Substitutions in a nanobody against an HTH marR-type domain-containing protein

The target was an HTH marR-type domain-containing protein from Actinomycetes.

Target sequence: MSSSDSGRSPARWTFLTNHARVLLMVARDPQVRLRDVAAGIGITERAAQAIVSDLEEAGYLTRTRVGRRNRYSVDPTRRFRHPAEAGVRIESLLDIFTHREDTTSADPGRAQRERPERA

Starting nanobody, numbered sequentially rather than by an antibody scheme: EVQLVESGGGLVQPGGSLTLSCAASGSISRIYRMAWYRQAPGKKRELVAGIKSLGSINYMDSVKGRFTISRDNAKNSVYLQMNSLRAEDTAVYYCAARTFNNLNKLYWGQGTLVTVSS

Folding the sequences together gives this model.
């Protein structure tokens, strides 16, 4: 099973785990489809589902039904799990990767994602 | 959805002071960031000051030392204390917010006019 996830070249190490990447993607788009999460990270949809379940069980996110879709909600006050980082709340991770709109020269309307909104 | 209501704008003389307030309401769980932007006639809207849930604050260079942003988490409100006002501070000031419910969505208020004139 793990070999099917490695259809790309052997990975060099990276600073973030896929759990962190999934958490970031659902925080950015609470109605993101797991297919799109999987594609964005380069993992199978089954692996993305397993990660969402891990994060939900650990209390980092919740999932609710809104019509035909799931909506994810991240709890930013939860702390990192590993003892080395347990003094830090997960919102610090989210903050690192949400800095684009903090620059004084940025156009707020230009920097936002261009995604259709549904009523 | 989040609604932002600004107040406190008005006419003030150069060297004067003014406090802007912004209250957030609606479907709010946890606010990631609140900020003030301003737009003068014929100019781009620009970030004036922002404050994050973790407490970090940023200011545009031309207002540092004159403006102070603060927040009241219990009221989901942000304030901008503006001192030593100058004619170039004349603009419509907009409150903006981002919540942890959707980090890619930026919510805007209606704006409040600040006029600095003798």
């Amino acid at each position: 099973m793990s070999s099917s996830d490695s259809g790309r070249s052997p990975a060099r190490w990276t600073f973030l785990t896929n759990h962190a990447r999934v958490l970031l993607m659902v925080a950015r788009d609470p109605q993101v489809r797991l297919r799109d999460v999987a594609a964005g990270i380069g993992i199978t949809e089954r692996a993305a589902q397993a990660i969402v379940s891990d994060l939900e069980e650990a209390g980092y996110l919740t999932r609710t039904r809104v019509g035909r879709r799931n909506r994810y909600s991240v709890d930013p006050t939860r702390r990192f799990r590993h003892p080395a980082e347990a003094g830090v709340r997960i919102e610090s991770l989210l903050d690192i990767f949400t800095h684009r709109e903090d620059t004084t020269s940025a156009d707020p309307g230009r920097a936002q994602r261009e995604r259709p909104e549904r009523a | 959805e989040v609604q932002l209501v600004e107040s406190g704008g008005g006419l003030v003389q150069p060297g004067g002071s003014l406090t802007l307030s912004c209250a957030a309401s609606g479907s709010i769980s946890r606010i990631y960031r609140m900020a003030w932007y301003r737009q003068a006639p014929g100019k781009k809207r620009e970030l004036v000051a922002g404050i994050k849930s973790l407490g970090s604050i940023n200011y545009m260079d031309s207002v540092k030392g004159r403006f102070t942003i603060s927040r009241d988490n219990a009221k989901n409100s942000v304030y901008l204390q503006m001192n030593s006002l100058r004619a170039e501070d004349t603009a419509v000031y907009y409150c903006a917010a981002r919540t942890f419910n959707n980090l890619n969505k930026l919510y805007w208020g209606q704006g409040t006019l600040v006029t600095v004139s003798s």

All structures and binding effects here were computed, and would need experiments to confirm them.

Trial 1. L54K, in the nanobody's CDR2, was predicted to impair binding severely relative to the starting design, which served as the baseline. The leucine had rested against E91, S92 and D95 on a target helix. A lysine might seem well matched to those acidic residues, but the variant could not be placed reliably on the target. Leucine may have been useful for covering their nonpolar stems, a job less suited to a flexible, charged side chain. L54 was kept.

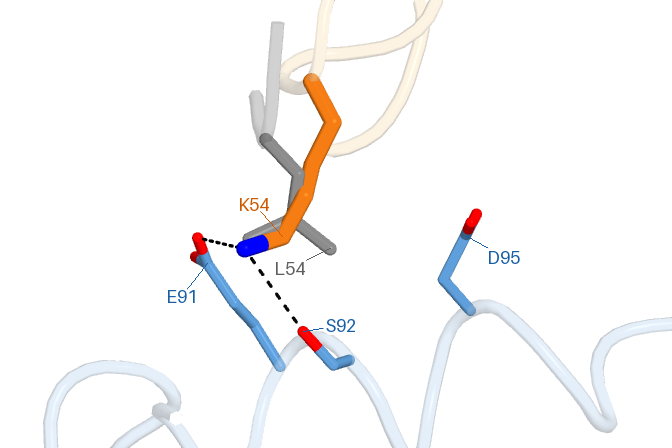
L54K, with the old side chain in gray, the new one in orange and target residues E91, S92 and D95 in blue. Dashes in these pictures mark polar contacts in a single prediction; only those that persist from model to model count as bonds in the text.

Trial 2. With N104F in CDR3, the nanobody was predicted to bind much more weakly. The asparagine had lain against target R28 and formed a hydrogen bond to its backbone. Phenylalanine is larger and its ring cannot make that bond, so either change could have mattered, though the variant gave no dependable complex in which to check. The baseline stood.

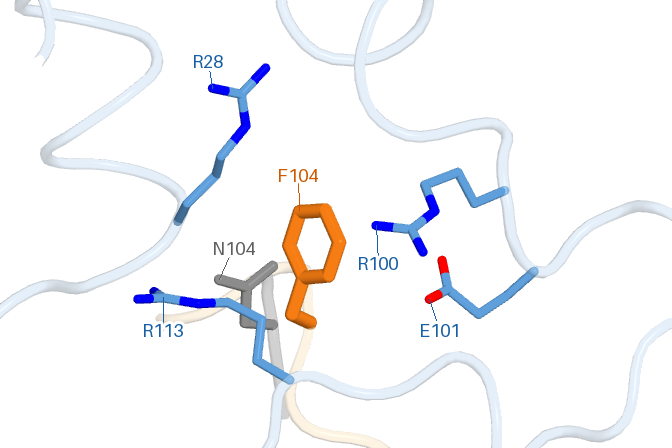
N104F overlaid on the earlier design's pose, with target R28, R100, E101 and R113.

Trial 3. L106V, also in CDR3, was far inferior by the score and was dropped. The leucine had only grazed target Q112, yet with valine the binding arrangement became uncertain. So slight a contact did not explain the result. Valine branches close to the backbone and may have altered the shape of the loop.

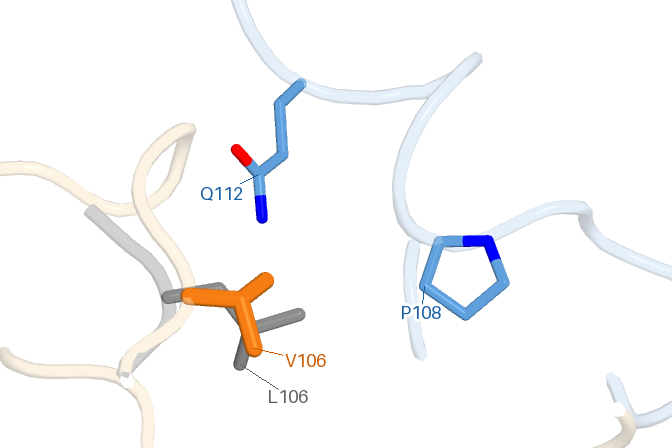
L106V superimposed on the earlier design's pose, alongside target P108 and Q112.

Trial 4. The CDR3 substitution R98H was predicted to be highly damaging. Arginine had pressed against target E101 and formed a salt bridge with it, whereas the variant had no well-defined position on the target. Histidine is shorter and mostly uncharged at neutral pH, so it probably lacked the reach and charge for this pairing. The arginine stayed.

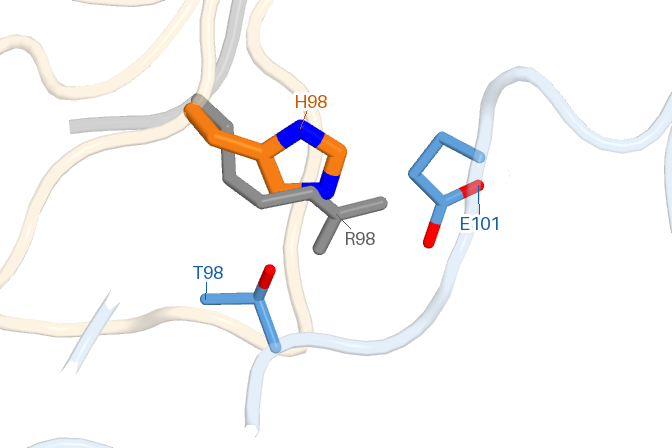
R98H with target residues T98 and E101.

Trial 5. F100Y, in CDR3, was predicted to impair binding greatly and was not kept. The phenylalanine ring had nestled among target P76, E91 and L94, a largely nonpolar setting apart from the glutamate's tip. Tyrosine adds only a hydroxyl, yet no trustworthy complex emerged. The site may have had no room for that group, or no partner to compensate for stripping it of water.

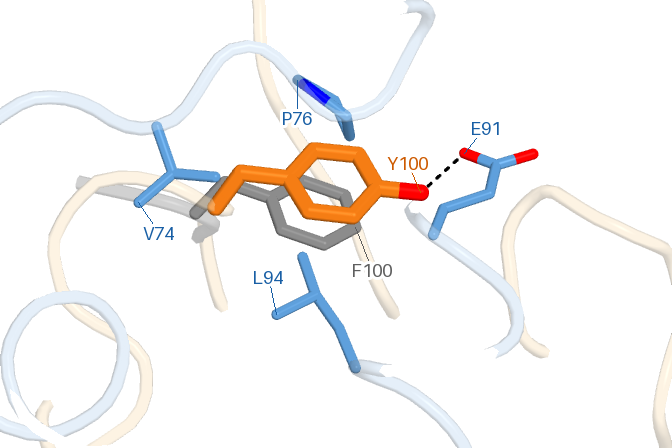
F100Y among target V74, P76, E91 and L94.

Trial 6. R30H, in CDR1, was predicted to improve binding. Histidine lay against target P76 and T77, as arginine had, but the nanobody shifted on the target. Its N101 came into contact with target S73, forming hydrogen bonds to that residue and to the backbone of V74. Meanwhile, nanobody L54 lost contact with target S92, and nanobody W108 with target P108. The compact ring may have allowed a better seating of CDR3, which would place the benefit away from the substitution itself. The R30H design became the baseline.

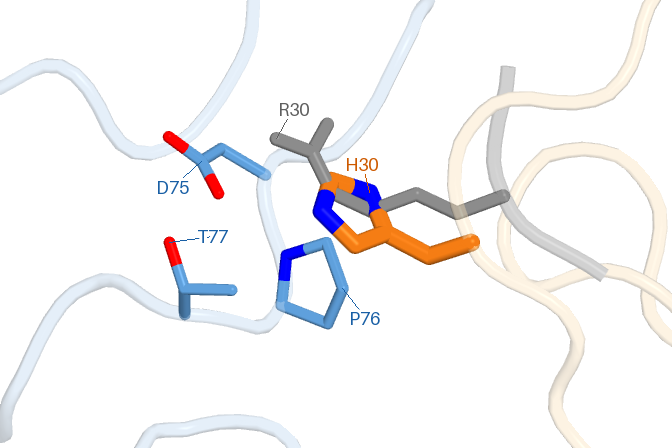
R30H beside target D75, P76 and T77.

Trial 7. Adding S53R in CDR2 gave a design far inferior to the new baseline by the score. Serine had made only glancing contact with target E91. Arginine could in principle have paired with that glutamate, but the variant had no convincing placement. A long side chain may simply have been too large here, and serine was retained.

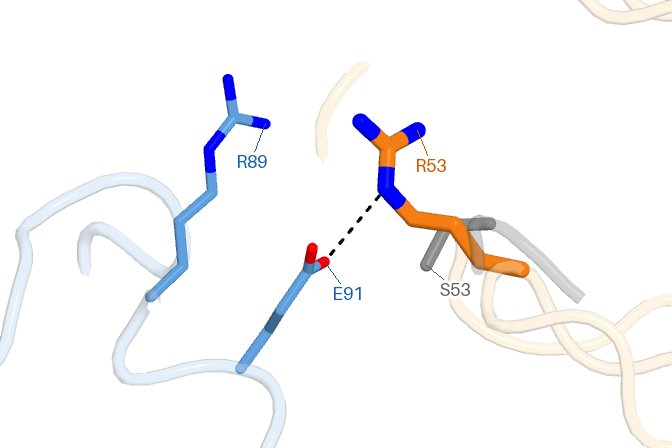
S53R with target R89 and E91.

Trial 8. F100Y, now tried on the R30H baseline, was again predicted to be severely damaging. Phenylalanine had kept its contacts with target P76, E91 and L94 through the shift, and tyrosine once more left the complex unresolved. The same result in both backgrounds suggested that the hydroxyl was a poor fit for this site. The baseline did not change.

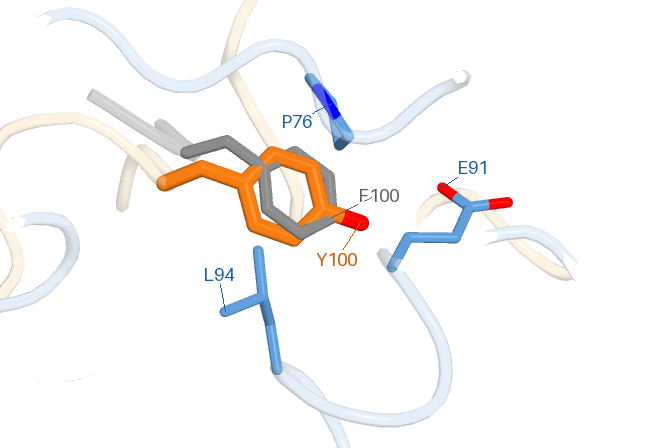
F100Y laid over the earlier design's pose, with target P76, E91 and L94.

Trial 9. The Y32F variant, altered in CDR1, was predicted to bind far more weakly. Tyrosine had leaned on target D95 and T98 and made a hydrogen bond to D95. Phenylalanine preserved the packing but lost the bond. As the nanobody moved, its K52 gained packing against target D95, while its N101 and W108 lost their packing against target S73 and P116, respectively. This hydroxyl appeared valuable because it had an acidic partner, and Y32 was kept.

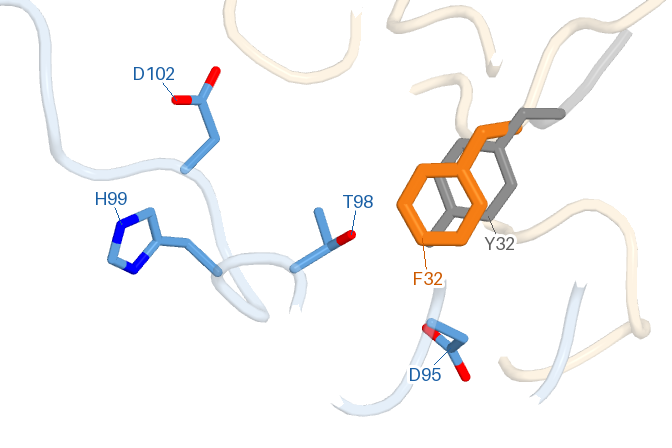
Y32F near target D95, T98, H99 and D102.

Trial 10. L103F, in CDR3, was predicted to impair binding. Leucine had touched target A27 and T98, with a main-chain hydrogen bond to A27. Phenylalanine additionally reached target R28, L94 and F97, and its main-chain bond moved to R28. In the shifted complex, nanobody N102 gained a backbone bond to target A27, but nanobody N104 lost its own to R28, and nanobody Y32 lost both its bond and its packing with target D95. The larger ring's added contacts apparently did not pay for the disruption elsewhere, so leucine remained.

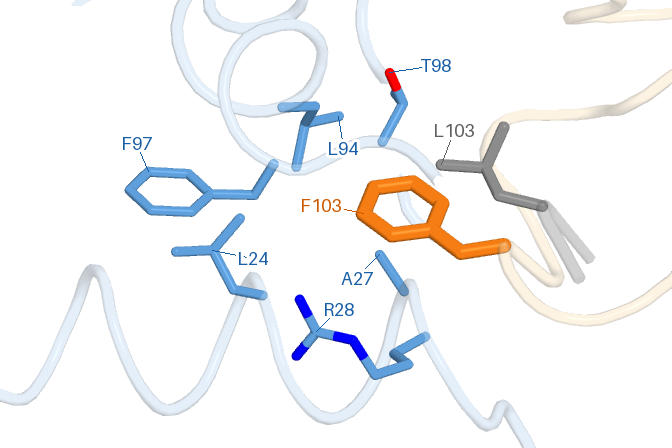
L103F surrounded by target L24, A27, R28, L94, F97 and T98.

Trial 11. By the score, Y32Q was inferior to the baseline and was set aside. Glutamine maintained a hydrogen bond to target D95 but gave up the ring's packing against D95 and T98. The nanobody also shifted, its N102 gaining a backbone bond to target A27 and its W108 leaving target P116. The penalty was smaller than for Y32F, which suggested that the hydrogen bond mattered more than the ring, although tyrosine usefully supplied both.

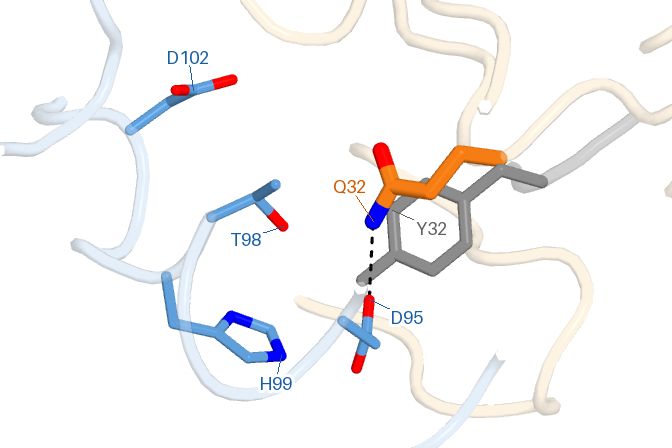
Y32Q with target D95, T98, H99 and D102.

Trial 12. F100V was predicted to be strongly damaging. With valine replacing the ring that had met target P76, E91 and L94, no reliable binding arrangement was found. Valine is hydrophobic but was probably too short to span those residues. Together with F100Y, this pointed to a site sensitive to both size and polarity. Phenylalanine was retained.

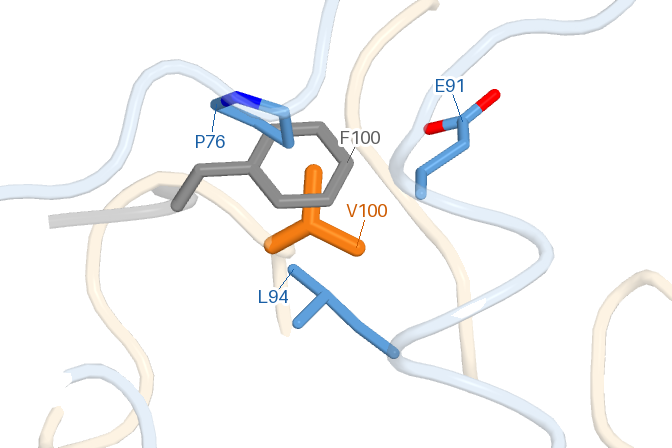
F100V beside target P76, E91 and L94.

Trial 13. A nanobody carrying N101V in CDR3 was predicted to bind much more weakly than the baseline. Since R30H, this asparagine had sat against target S73, hydrogen-bonded to it and to the backbone of V74. A valine side chain cannot form such bonds, which may be why the variant could not be positioned with any certainty. The substitution was discarded.

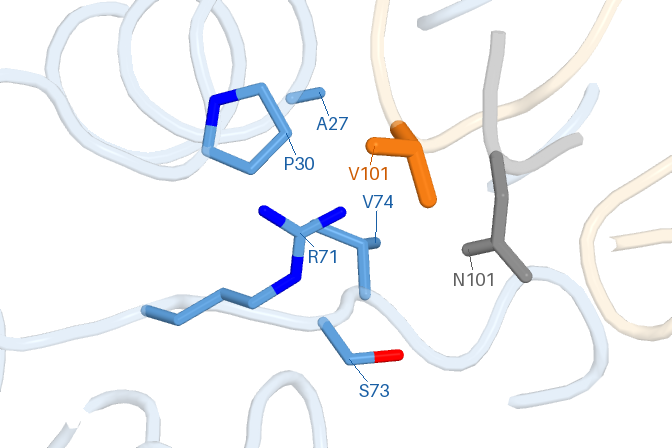
N101V with target A27, P30, R71, S73 and V74.

Trial 14. N102H, in CDR3, was predicted to be advantageous. Histidine kept asparagine's contact with target P30 and added a main-chain hydrogen bond to target A27. The accompanying shift also affected CDR2, where K52 regained the salt bridge to target D102 seen in the starting design and S53 formed a hydrogen bond to target E91. The ring may have settled against the proline in a way that aligned both loops. The A27 bond alone was unlikely to be the whole explanation, since it had also appeared with L103F and Y32Q. R30H+N102H became the baseline.

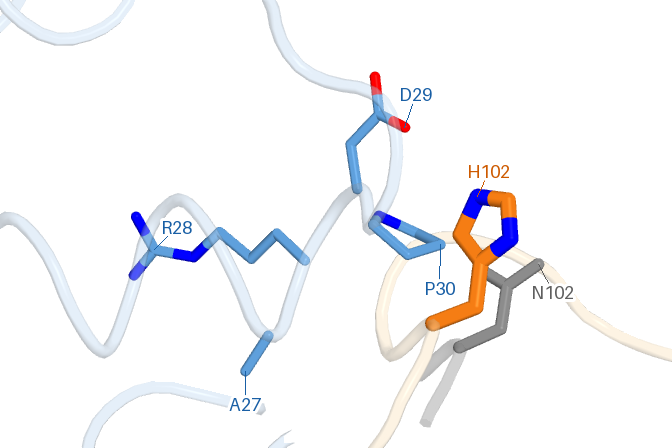
N102H next to target A27, R28, D29 and P30.

Trial 15. N104V was predicted to impair binding sharply and was not adopted. In this baseline, the asparagine rested on target R28, and their backbones were hydrogen-bonded. Valine has the same backbone groups, yet it yielded no credible complex. Considered with N104F, the result suggested that a hydrophobic side chain suited neither the neighbouring arginine nor, perhaps, the local shape of CDR3.

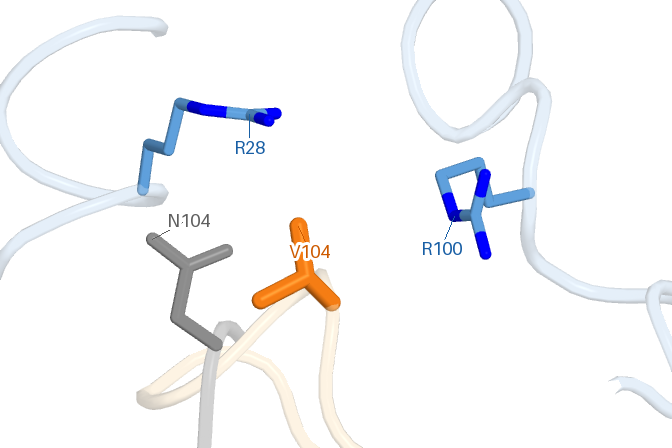
N104V with target R28 and R100.

Trial 16. K105Q, in CDR3, was far inferior by the score, leaving the baseline unchanged. Neither lysine nor glutamine made persistent contact with the target. The nanobody nevertheless shifted, and its N101 lost its packing against target S73 and its bond to the backbone of V74. Direct contacts at position 105 offered no explanation, though the lysine may have influenced loop shape or overall charge.

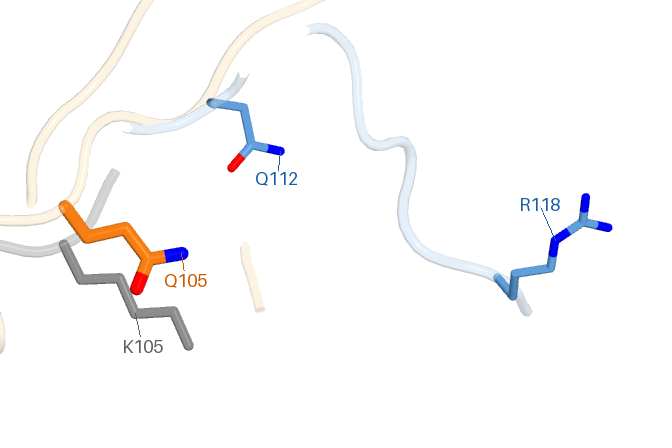
K105Q with target Q112 and R118.

The best design overall was R30H+N102H. It was predicted to bind more tightly than the starting nanobody, with moderate confidence in its modelled interface.

Final sequence: EVQLVESGGGLVQPGGSLTLSCAASGSISHIYRMAWYRQAPGKKRELVAGIKSLGSINYMDSVKGRFTISRDNAKNSVYLQMNSLRAEDTAVYYCAARTFNHLNKLYWGQGTLVTVSS

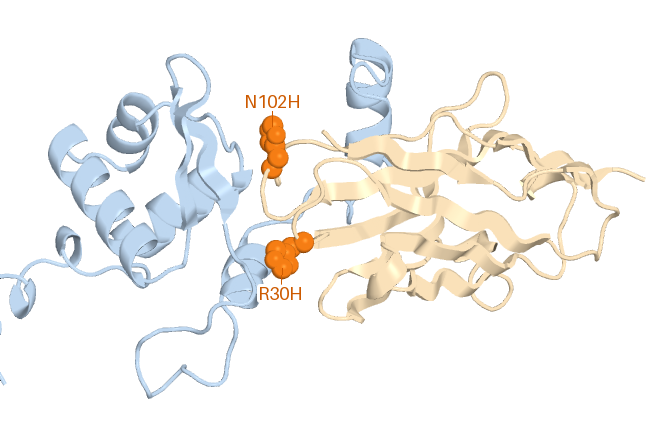
The whole final complex, with the target in pale blue, the nanobody in pale orange and the side chains changed by R30H+N102H as orange spheres.

The predictions favored a binder that combined close packing with polar partners along the target's acidic stretch from E91 to D102. Nanobody position 100 called for phenylalanine against target P76, E91 and L94, and position 32 for tyrosine, with its ring against target D95 and T98 and its hydroxyl bonded to D95. In CDR2, a small serine at 53 and a nonpolar leucine at 54 were preferred. Positive charge appeared best placed where it formed salt bridges: nanobody R33 with target E101 and D102, K52 with D95 and D102, and R98 with E101. Of these basic residues, only R98 was varied.

Elsewhere, the predictions favored histidines at nanobody positions 30 and 102, against target P76 and P30, and a hydrogen-bonding asparagine at 101 for target S73 and V74. They also favored keeping nanobody L103 and N104, whose backbones paired with target A27 and R28. They argued against adding long basic side chains at 53 or 54 merely because acids lay nearby, enlarging 103, or making 101 or 104 hydrophobic. Nanobody K105 and L106 were also best left alone, since modest changes there were predicted to be highly damaging despite little or no contact with the target.